# Mutating a nanobody against a DUF4397 protein

The target is a DUF4397 domain-containing protein from Pedobacter.

Target sequence: MVTLKVTINGGIAPLPVKIYVDNLASTNDFRFTRDESFEEPLNLQPGKYSIMVGGKNPENGNTDVSLTGEFIDGPEPQSSFNRSTPVFSVLFFIEV

Starting nanobody, numbered sequentially along the chain: EVQLVESGGGLVQAGGSLRLSCVASGITISNHLLAWYRQPPGNERDWVATIYGEKKIYADSVKGRFTVSRDNAKNTLYLQMNSLEPEDTATYYCWDRAERIWGQGTLVTVSS

Every structure and effect described here comes from computed predictions, not measurements.

## Trial 1: K55W

What's the predicted effect of K55W on binding?

Result: Negative. The starting design remains the template, the best design so far and the basis for the next trial.

Binder Lys55, in CDR2, packs against target Asp22, forms a salt bridge with Asp29 and hydrogen-bonds to the backbone of Asn23 and Ser26. With tryptophan, the nanobody cannot be placed reliably. This acidic patch probably prefers a flexible, positive side chain.

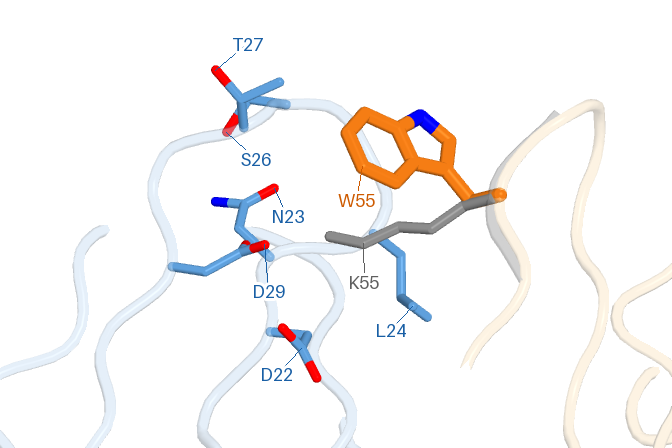
K55W laid onto the template's pose, with the old side chain gray, the new one orange and target residues, including Asp22 and Asp29, blue. Here and below, any dashes link polar atoms that lie close in one sampled model; the text counts only contacts that most of the models share.

## Trial 2: I57N

Quick check on I57N: predicted gain, loss, or wash?

Result: Wash. The template keeps Ile57.

This CDR2 isoleucine rests against target Asp22, which asparagine only grazes, and binder Trp47 loses a hydrogen bond to target Ser89. Neither contact seems to count for much here.

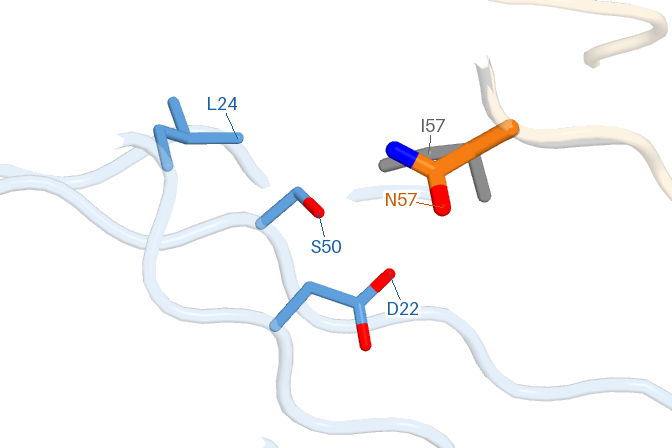
I57N beside target Asp22, Leu24 and Ser50.

## Trial 3: T28N, G53R and K56I

T28N, G53R and K56I together: good idea or bad idea for binding?

Result: Neither, really. Predicted binding holds about steady, and none is carried forward.

Binder positions 28 (CDR1), 53 and 56 (CDR2) make no lasting contact with the target before or after, which likely explains the tolerance.

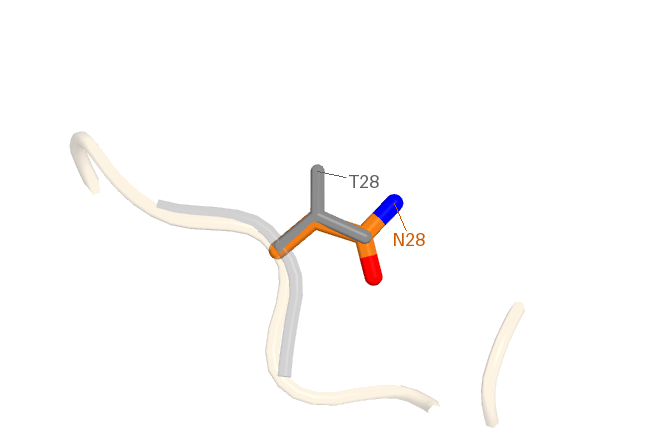
T28N, with no target residue near enough to draw.

## Trial 4: I57R

How is I57R expected to affect binding?

Result: Positive. Arg57 joins the template.

Where isoleucine only leaned on target Asp22, arginine forms salt bridges with both Asp22 and Asp29. Pairing these charges apparently outweighs the losses elsewhere, which include the hydrogen bond from binder Asp60 to target Tyr20.

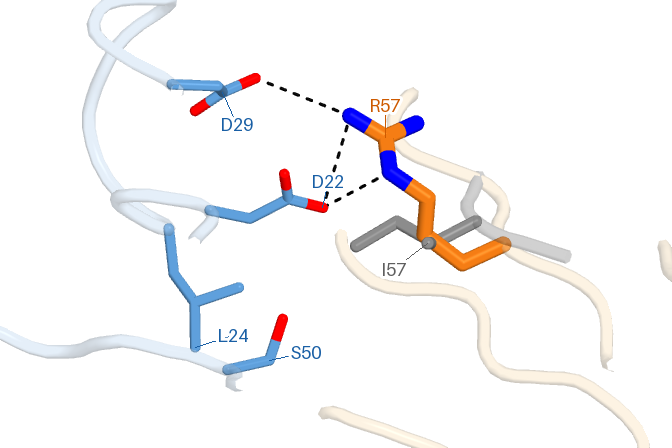
I57R near target Asp22, Leu24 and Asp29.

## Trial 5: L33F, R57W and R97G

L33F with R57W and R97G: gain, loss, or wash in the prediction?

Result: A large loss. All three are dropped.

In the template, CDR1 Leu33 touches target Leu24 and Phe93, Arg57 pairs with target Asp22 and Asp29, and CDR3 Arg97 pairs with target Asp73 and Glu76. The variant has no dependable binding position. Removing positive charge at two acidic patches is a plausible cause, but no single mutation can be blamed.

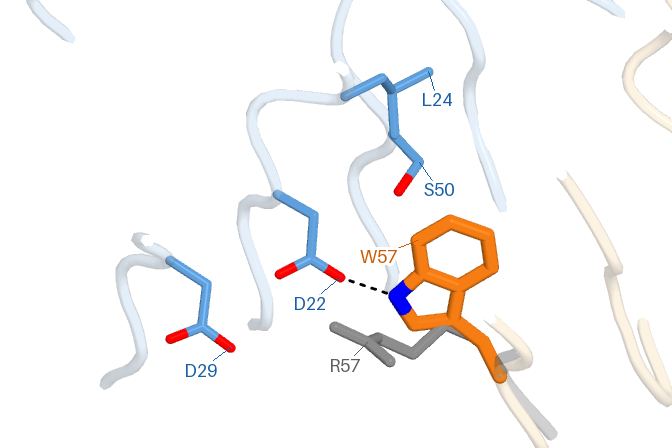
R57W with target Asp22, Leu24 and Asp29.

## Trial 6: L33W

Is L33W a good idea or a bad one for binding?

Result: Good idea; predicted affinity rises. The template takes Trp33.

The larger side chain keeps target Leu24 and Phe93 and also reaches Leu91. Binder Trp95 loses its hold on target Phe93, but broader coverage of this hydrophobic patch seems to repay that.

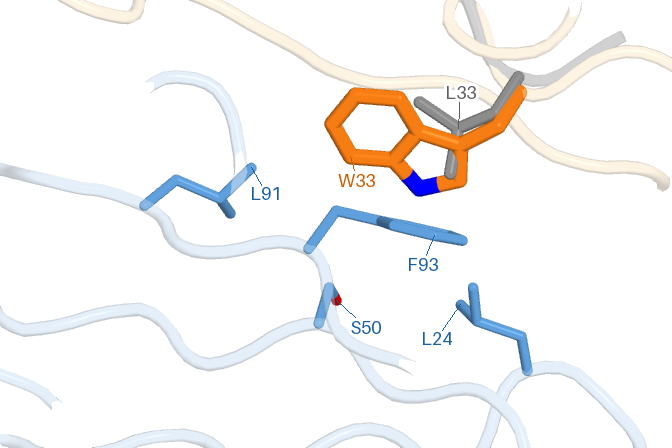
L33W among target Leu24, Leu91 and Phe93.

## Trial 7: K55F

What effect is K55F predicted to have on binding?

Result: Strongly negative. Lys55 stays.

Phenylalanine can supply neither the salt bridge to target Asp29 nor the hydrogen bonds to the Asn23 and Ser26 backbone, and the modelled complex becomes uncertain. As with tryptophan, a neutral ring appears ill suited to this polar site.

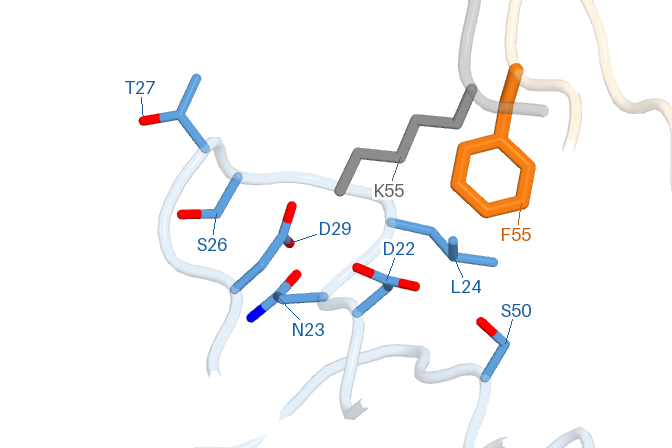
K55F facing target Asp22, Asn23, Ser26 and Asp29.

## Trial 8: W33I

Quick check on W33I: computed gain, loss, or wash?

Result: Loss. The template keeps Trp33.

Isoleucine still meets target Leu24 and Phe93 but falls short of Leu91, as leucine did. Binder Thr50 and Trp95 pick up target Phe93, while binder Arg97 loses its salt bridge to Glu76. Reaching Leu91 may be part of the ring's advantage.

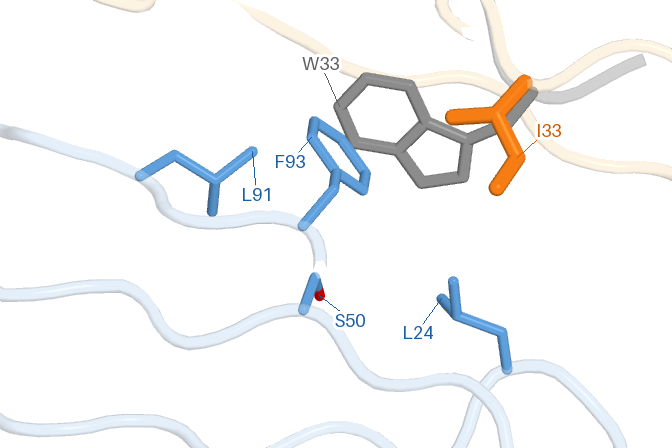
W33I beside target Leu24, Leu91 and Phe93.

## Trial 9: R97F

R97F: good idea or bad idea for binding?

Result: Bad idea; predicted binding drops. Arg97 is retained.

Phenylalanine in this CDR3 position keeps the packing against target Glu76 and Phe93 and adds Leu91, but forfeits the salt bridges to Asp73 and Glu76. Charge seems worth more here than extra hydrophobic contact.

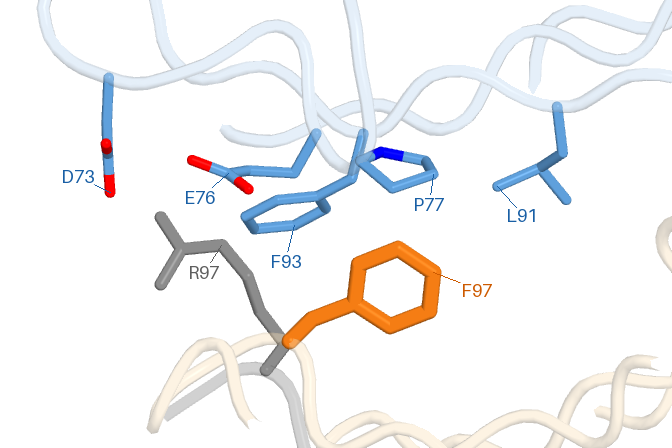
R97F with target Asp73, Glu76, Leu91 and Phe93.

## Trial 10: W33P

What's the modelled effect of W33P on binding?

Result: Negative. Trp33 stays.

Proline touches only target Phe93, giving up Leu24 and Leu91. Salt bridges from binder Glu44 to target Arg83 and binder Arg97 to target Glu76 also go. New framework contacts apparently cannot make up for these losses.

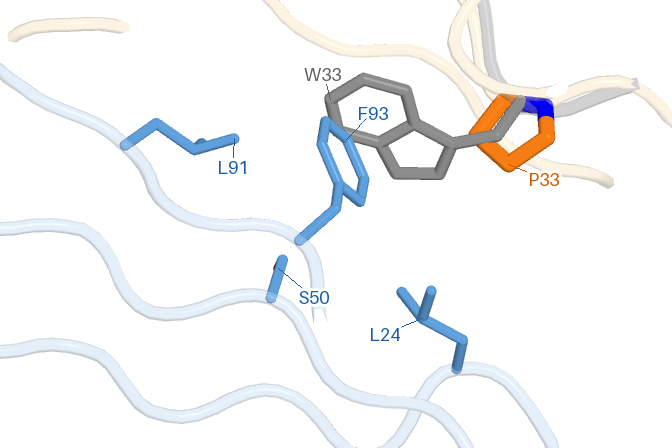
W33P near target Leu24, Leu91 and Phe93.

## Trial 11: T50V

Is T50V a predicted gain, loss, or wash?

Result: Loss. The template keeps Thr50.

At this CDR2 position, threonine and valine both just brush target Leu91, and binder Trp33 even gains contact with target Ser50. The contacts do not explain the drop.

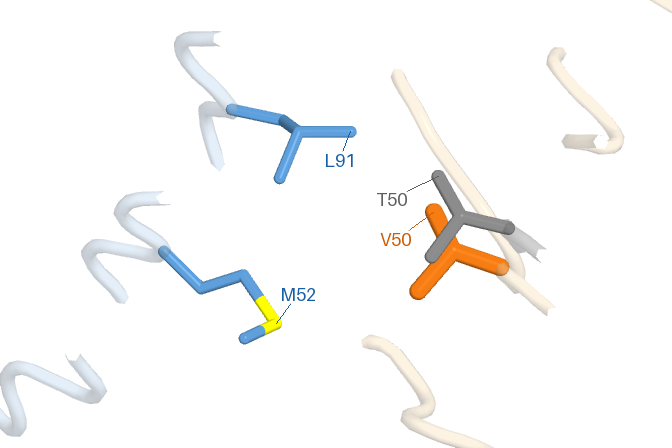
Binder mutation T50V beside target Met52 and Leu91.

## Trial 12: Y52M

How about Y52M: good or bad for binding?

Result: Bad; predicted binding falls sharply. Tyr52 stays.

Binder Tyr52, in CDR2, lies against target Leu24. Methionine keeps that contact and adds Phe93, while binder Arg97 loses its salt bridge to target Glu76. Tyrosine's flat, rigid ring may matter, though the contacts hardly account for so large a fall.

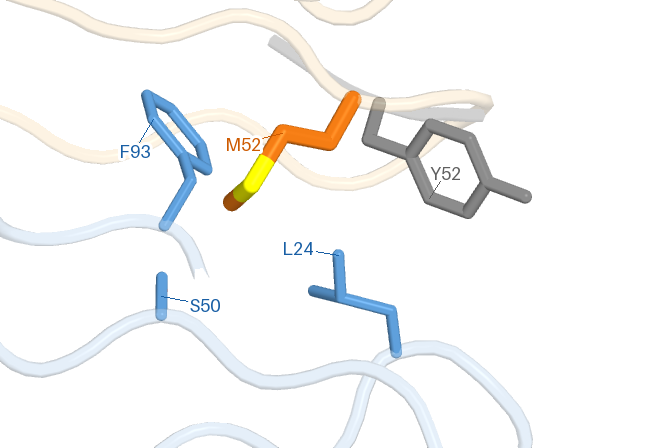
Y52M with target Leu24, Ser50 and Phe93.

## Trial 13: T50Y, R97D and R100F

What's the expected effect of combining T50Y, R97D and R100F?

Result: Strongly negative. The template is unchanged.

CDR3 residues Arg97 and Arg100 each form salt bridges with target Asp73 and Glu76. The variant removes both positive charges, brings in an acid and adds bulk at binder position 50, and no trustworthy arrangement emerges. Charge mismatch is a likely contributor, though the three effects cannot be separated.

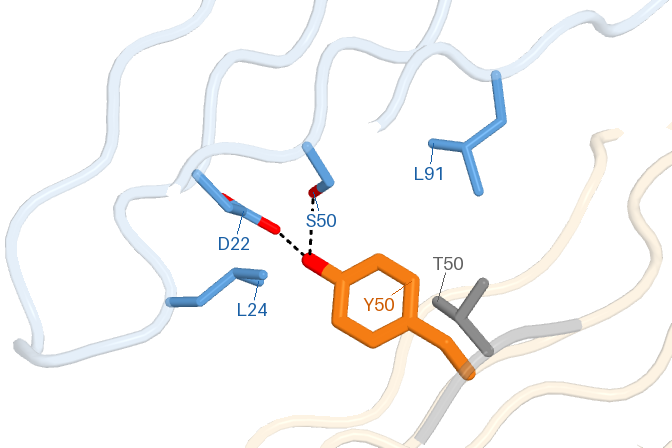
T50Y near target Asp22, Leu24 and Leu91.

## Trial 14: R57K

Quick check on R57K: predicted gain, loss, or wash?

Result: A large loss. Arg57 remains.

Binder Arg57 bridges target Asp22 and Asp29 despite sitting near the target's positive Arg31. Lysine keeps the charge, yet the nanobody's placement becomes unreliable. Arginine's longer reach and broad guanidinium group may be needed to engage both acids.

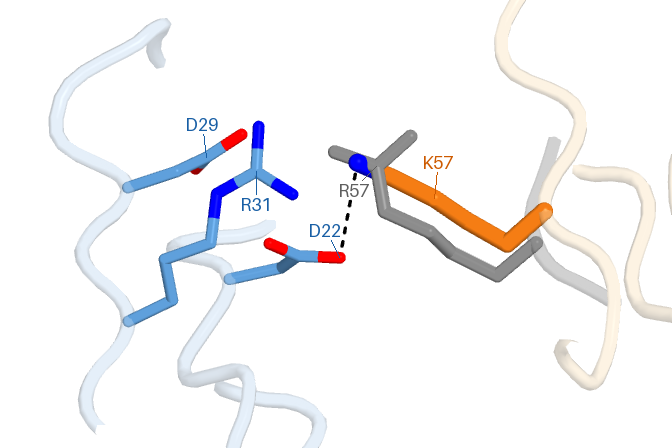
R57K beside target Asp22, Asp29 and Arg31.

## Trial 15: R57I

R57I: good idea or bad idea for binding?

Result: Bad idea; modelled binding drops steeply. The template keeps Arg57.

Isoleucine cannot form the salt bridges to target Asp22 and Asp29, and no convincing complex is predicted. The starting design did dock with Ile57, so the cost may depend on context, here tryptophan rather than leucine at binder position 33.

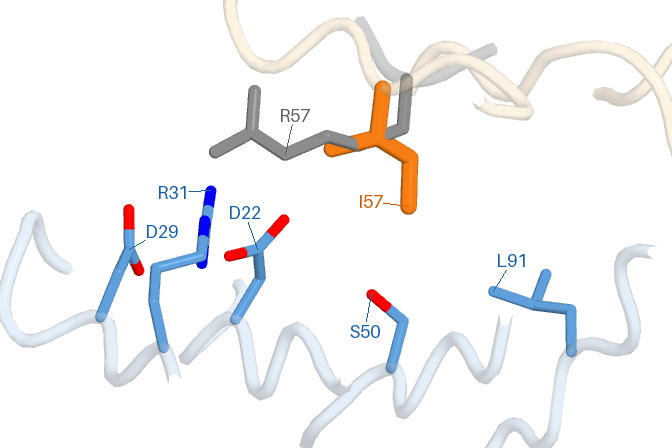
R57I with target Asp22, Asp29 and Arg31.

## Trial 16: T28N, W33F and K55R

What's the predicted effect of T28N, W33F and K55R together?

Result: Strongly positive. All three enter the template.

Binder Arg55 keeps lysine's links to target Asn23, Ser26 and Asp29, adding a salt bridge to Asp22 and packing against Leu24. Binder Phe33 covers target Leu24, Leu91 and Phe93 as tryptophan did, plus Ser50. In the framework, Trp47 gains a backbone hydrogen bond with target Ser89 and contact with Val90.

Binder Asn28 makes no lasting contact, as in trial 3. The other two mutations are therefore the likelier contributors, but neither is tested alone.

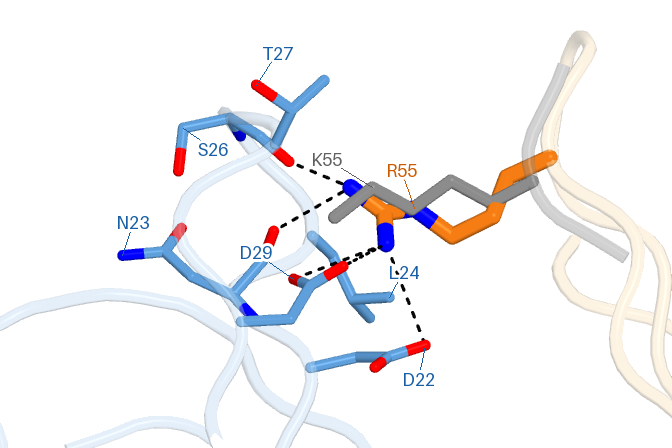
K55R among target Asp22, Asn23, Leu24, Ser26 and Asp29.

## Trial 17: Y52R

Y52R: gain, loss, or wash in predicted binding?

Result: A large loss. Tyr52 is kept.

Arginine still lies against target Leu24 and adds a hydrogen bond to its backbone, so the contacts leave the drop unexplained. Together with Y52M, it suggests that a flexible chain substitutes poorly for tyrosine.

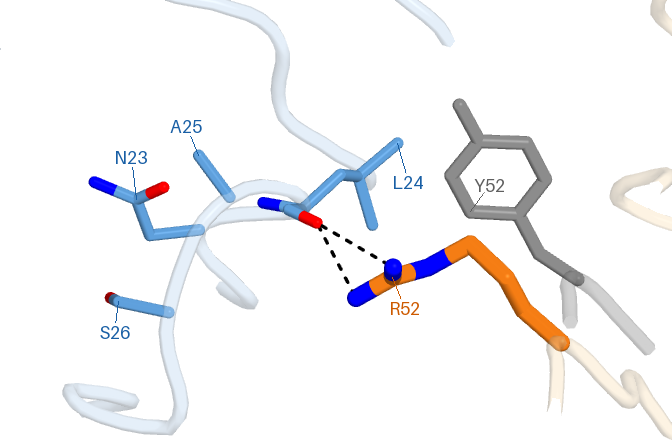
Y52R next to target Asn23, Leu24, Ala25 and Ser26.

## Trial 18: Y52F, R55H and R100W

Y52F, R55H and R100W at once: good idea or bad idea?

Result: Bad idea; predicted binding is far weaker. None is adopted.

The variant cannot be positioned with confidence. Histidine, short and mostly neutral, is unlikely to replace Arg55 at target Asp22 and Asp29, and tryptophan cannot form Arg100's salt bridges to target Asp73 and Glu76. Whether losing the hydroxyl of binder Tyr52 also matters remains open.

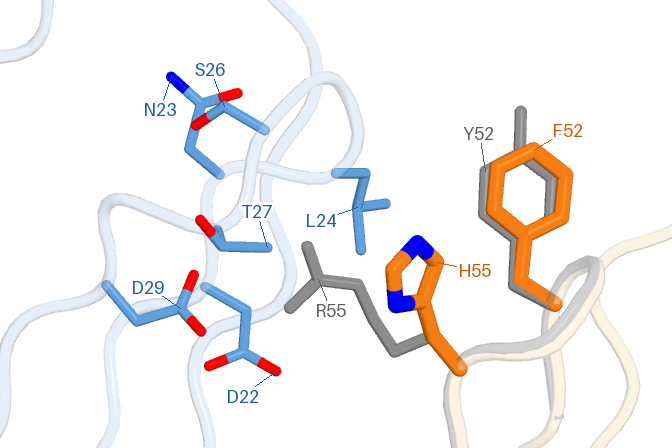
R55H and Y52F laid onto the template's pose, near target Asp22, Leu24 and Asp29.

## The resulting design

The best design overall comes from trial 16. It carries T28N, L33F, K55R and I57R relative to the start, and is predicted to bind far better, with a confidently modelled interface.

Final sequence: EVQLVESGGGLVQAGGSLRLSCVASGINISNHFLAWYRQPPGNERDWVATIYGERKRYADSVKGRFTVSRDNAKNTLYLQMNSLEPEDTATYYCWDRAERIWGQGTLVTVSS

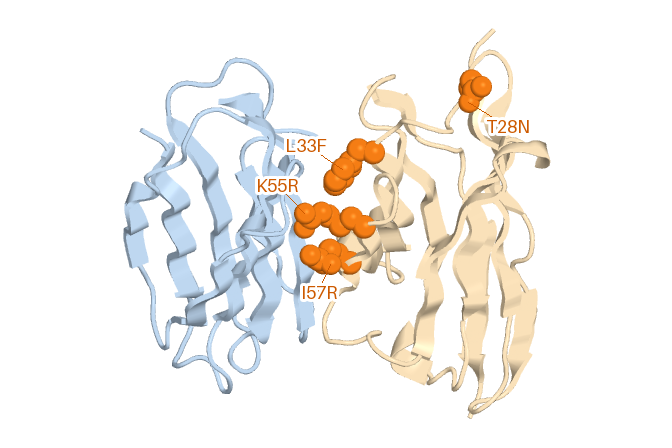
The whole complex, with the target pale blue, the binder pale orange and side chains that differ from the start as orange spheres.

## What this target wants from a binder

The predictions favor arginines at two acidic patches: binder positions 55 and 57 against target Asp22 and Asp29, and positions 97 and 100 against target Asp73 and Glu76. On the hydrophobic surface, they favor an aromatic ring at binder position 33, spanning target Leu24, Leu91 and Phe93, and tyrosine at 52 against target Leu24.

The framework also takes part, although no trial mutates these contacts. Binder Trp47 lies along target Ser89 to Leu91, while binder Asp46 and Asp60 pair with target Arg83 and Lys18, respectively.

In the binder, the predictions argue against aromatic rings at 55 or 97, smaller aliphatic residues at 33, valine at 50, methionine or arginine at 52, and replacing Arg57, even with lysine.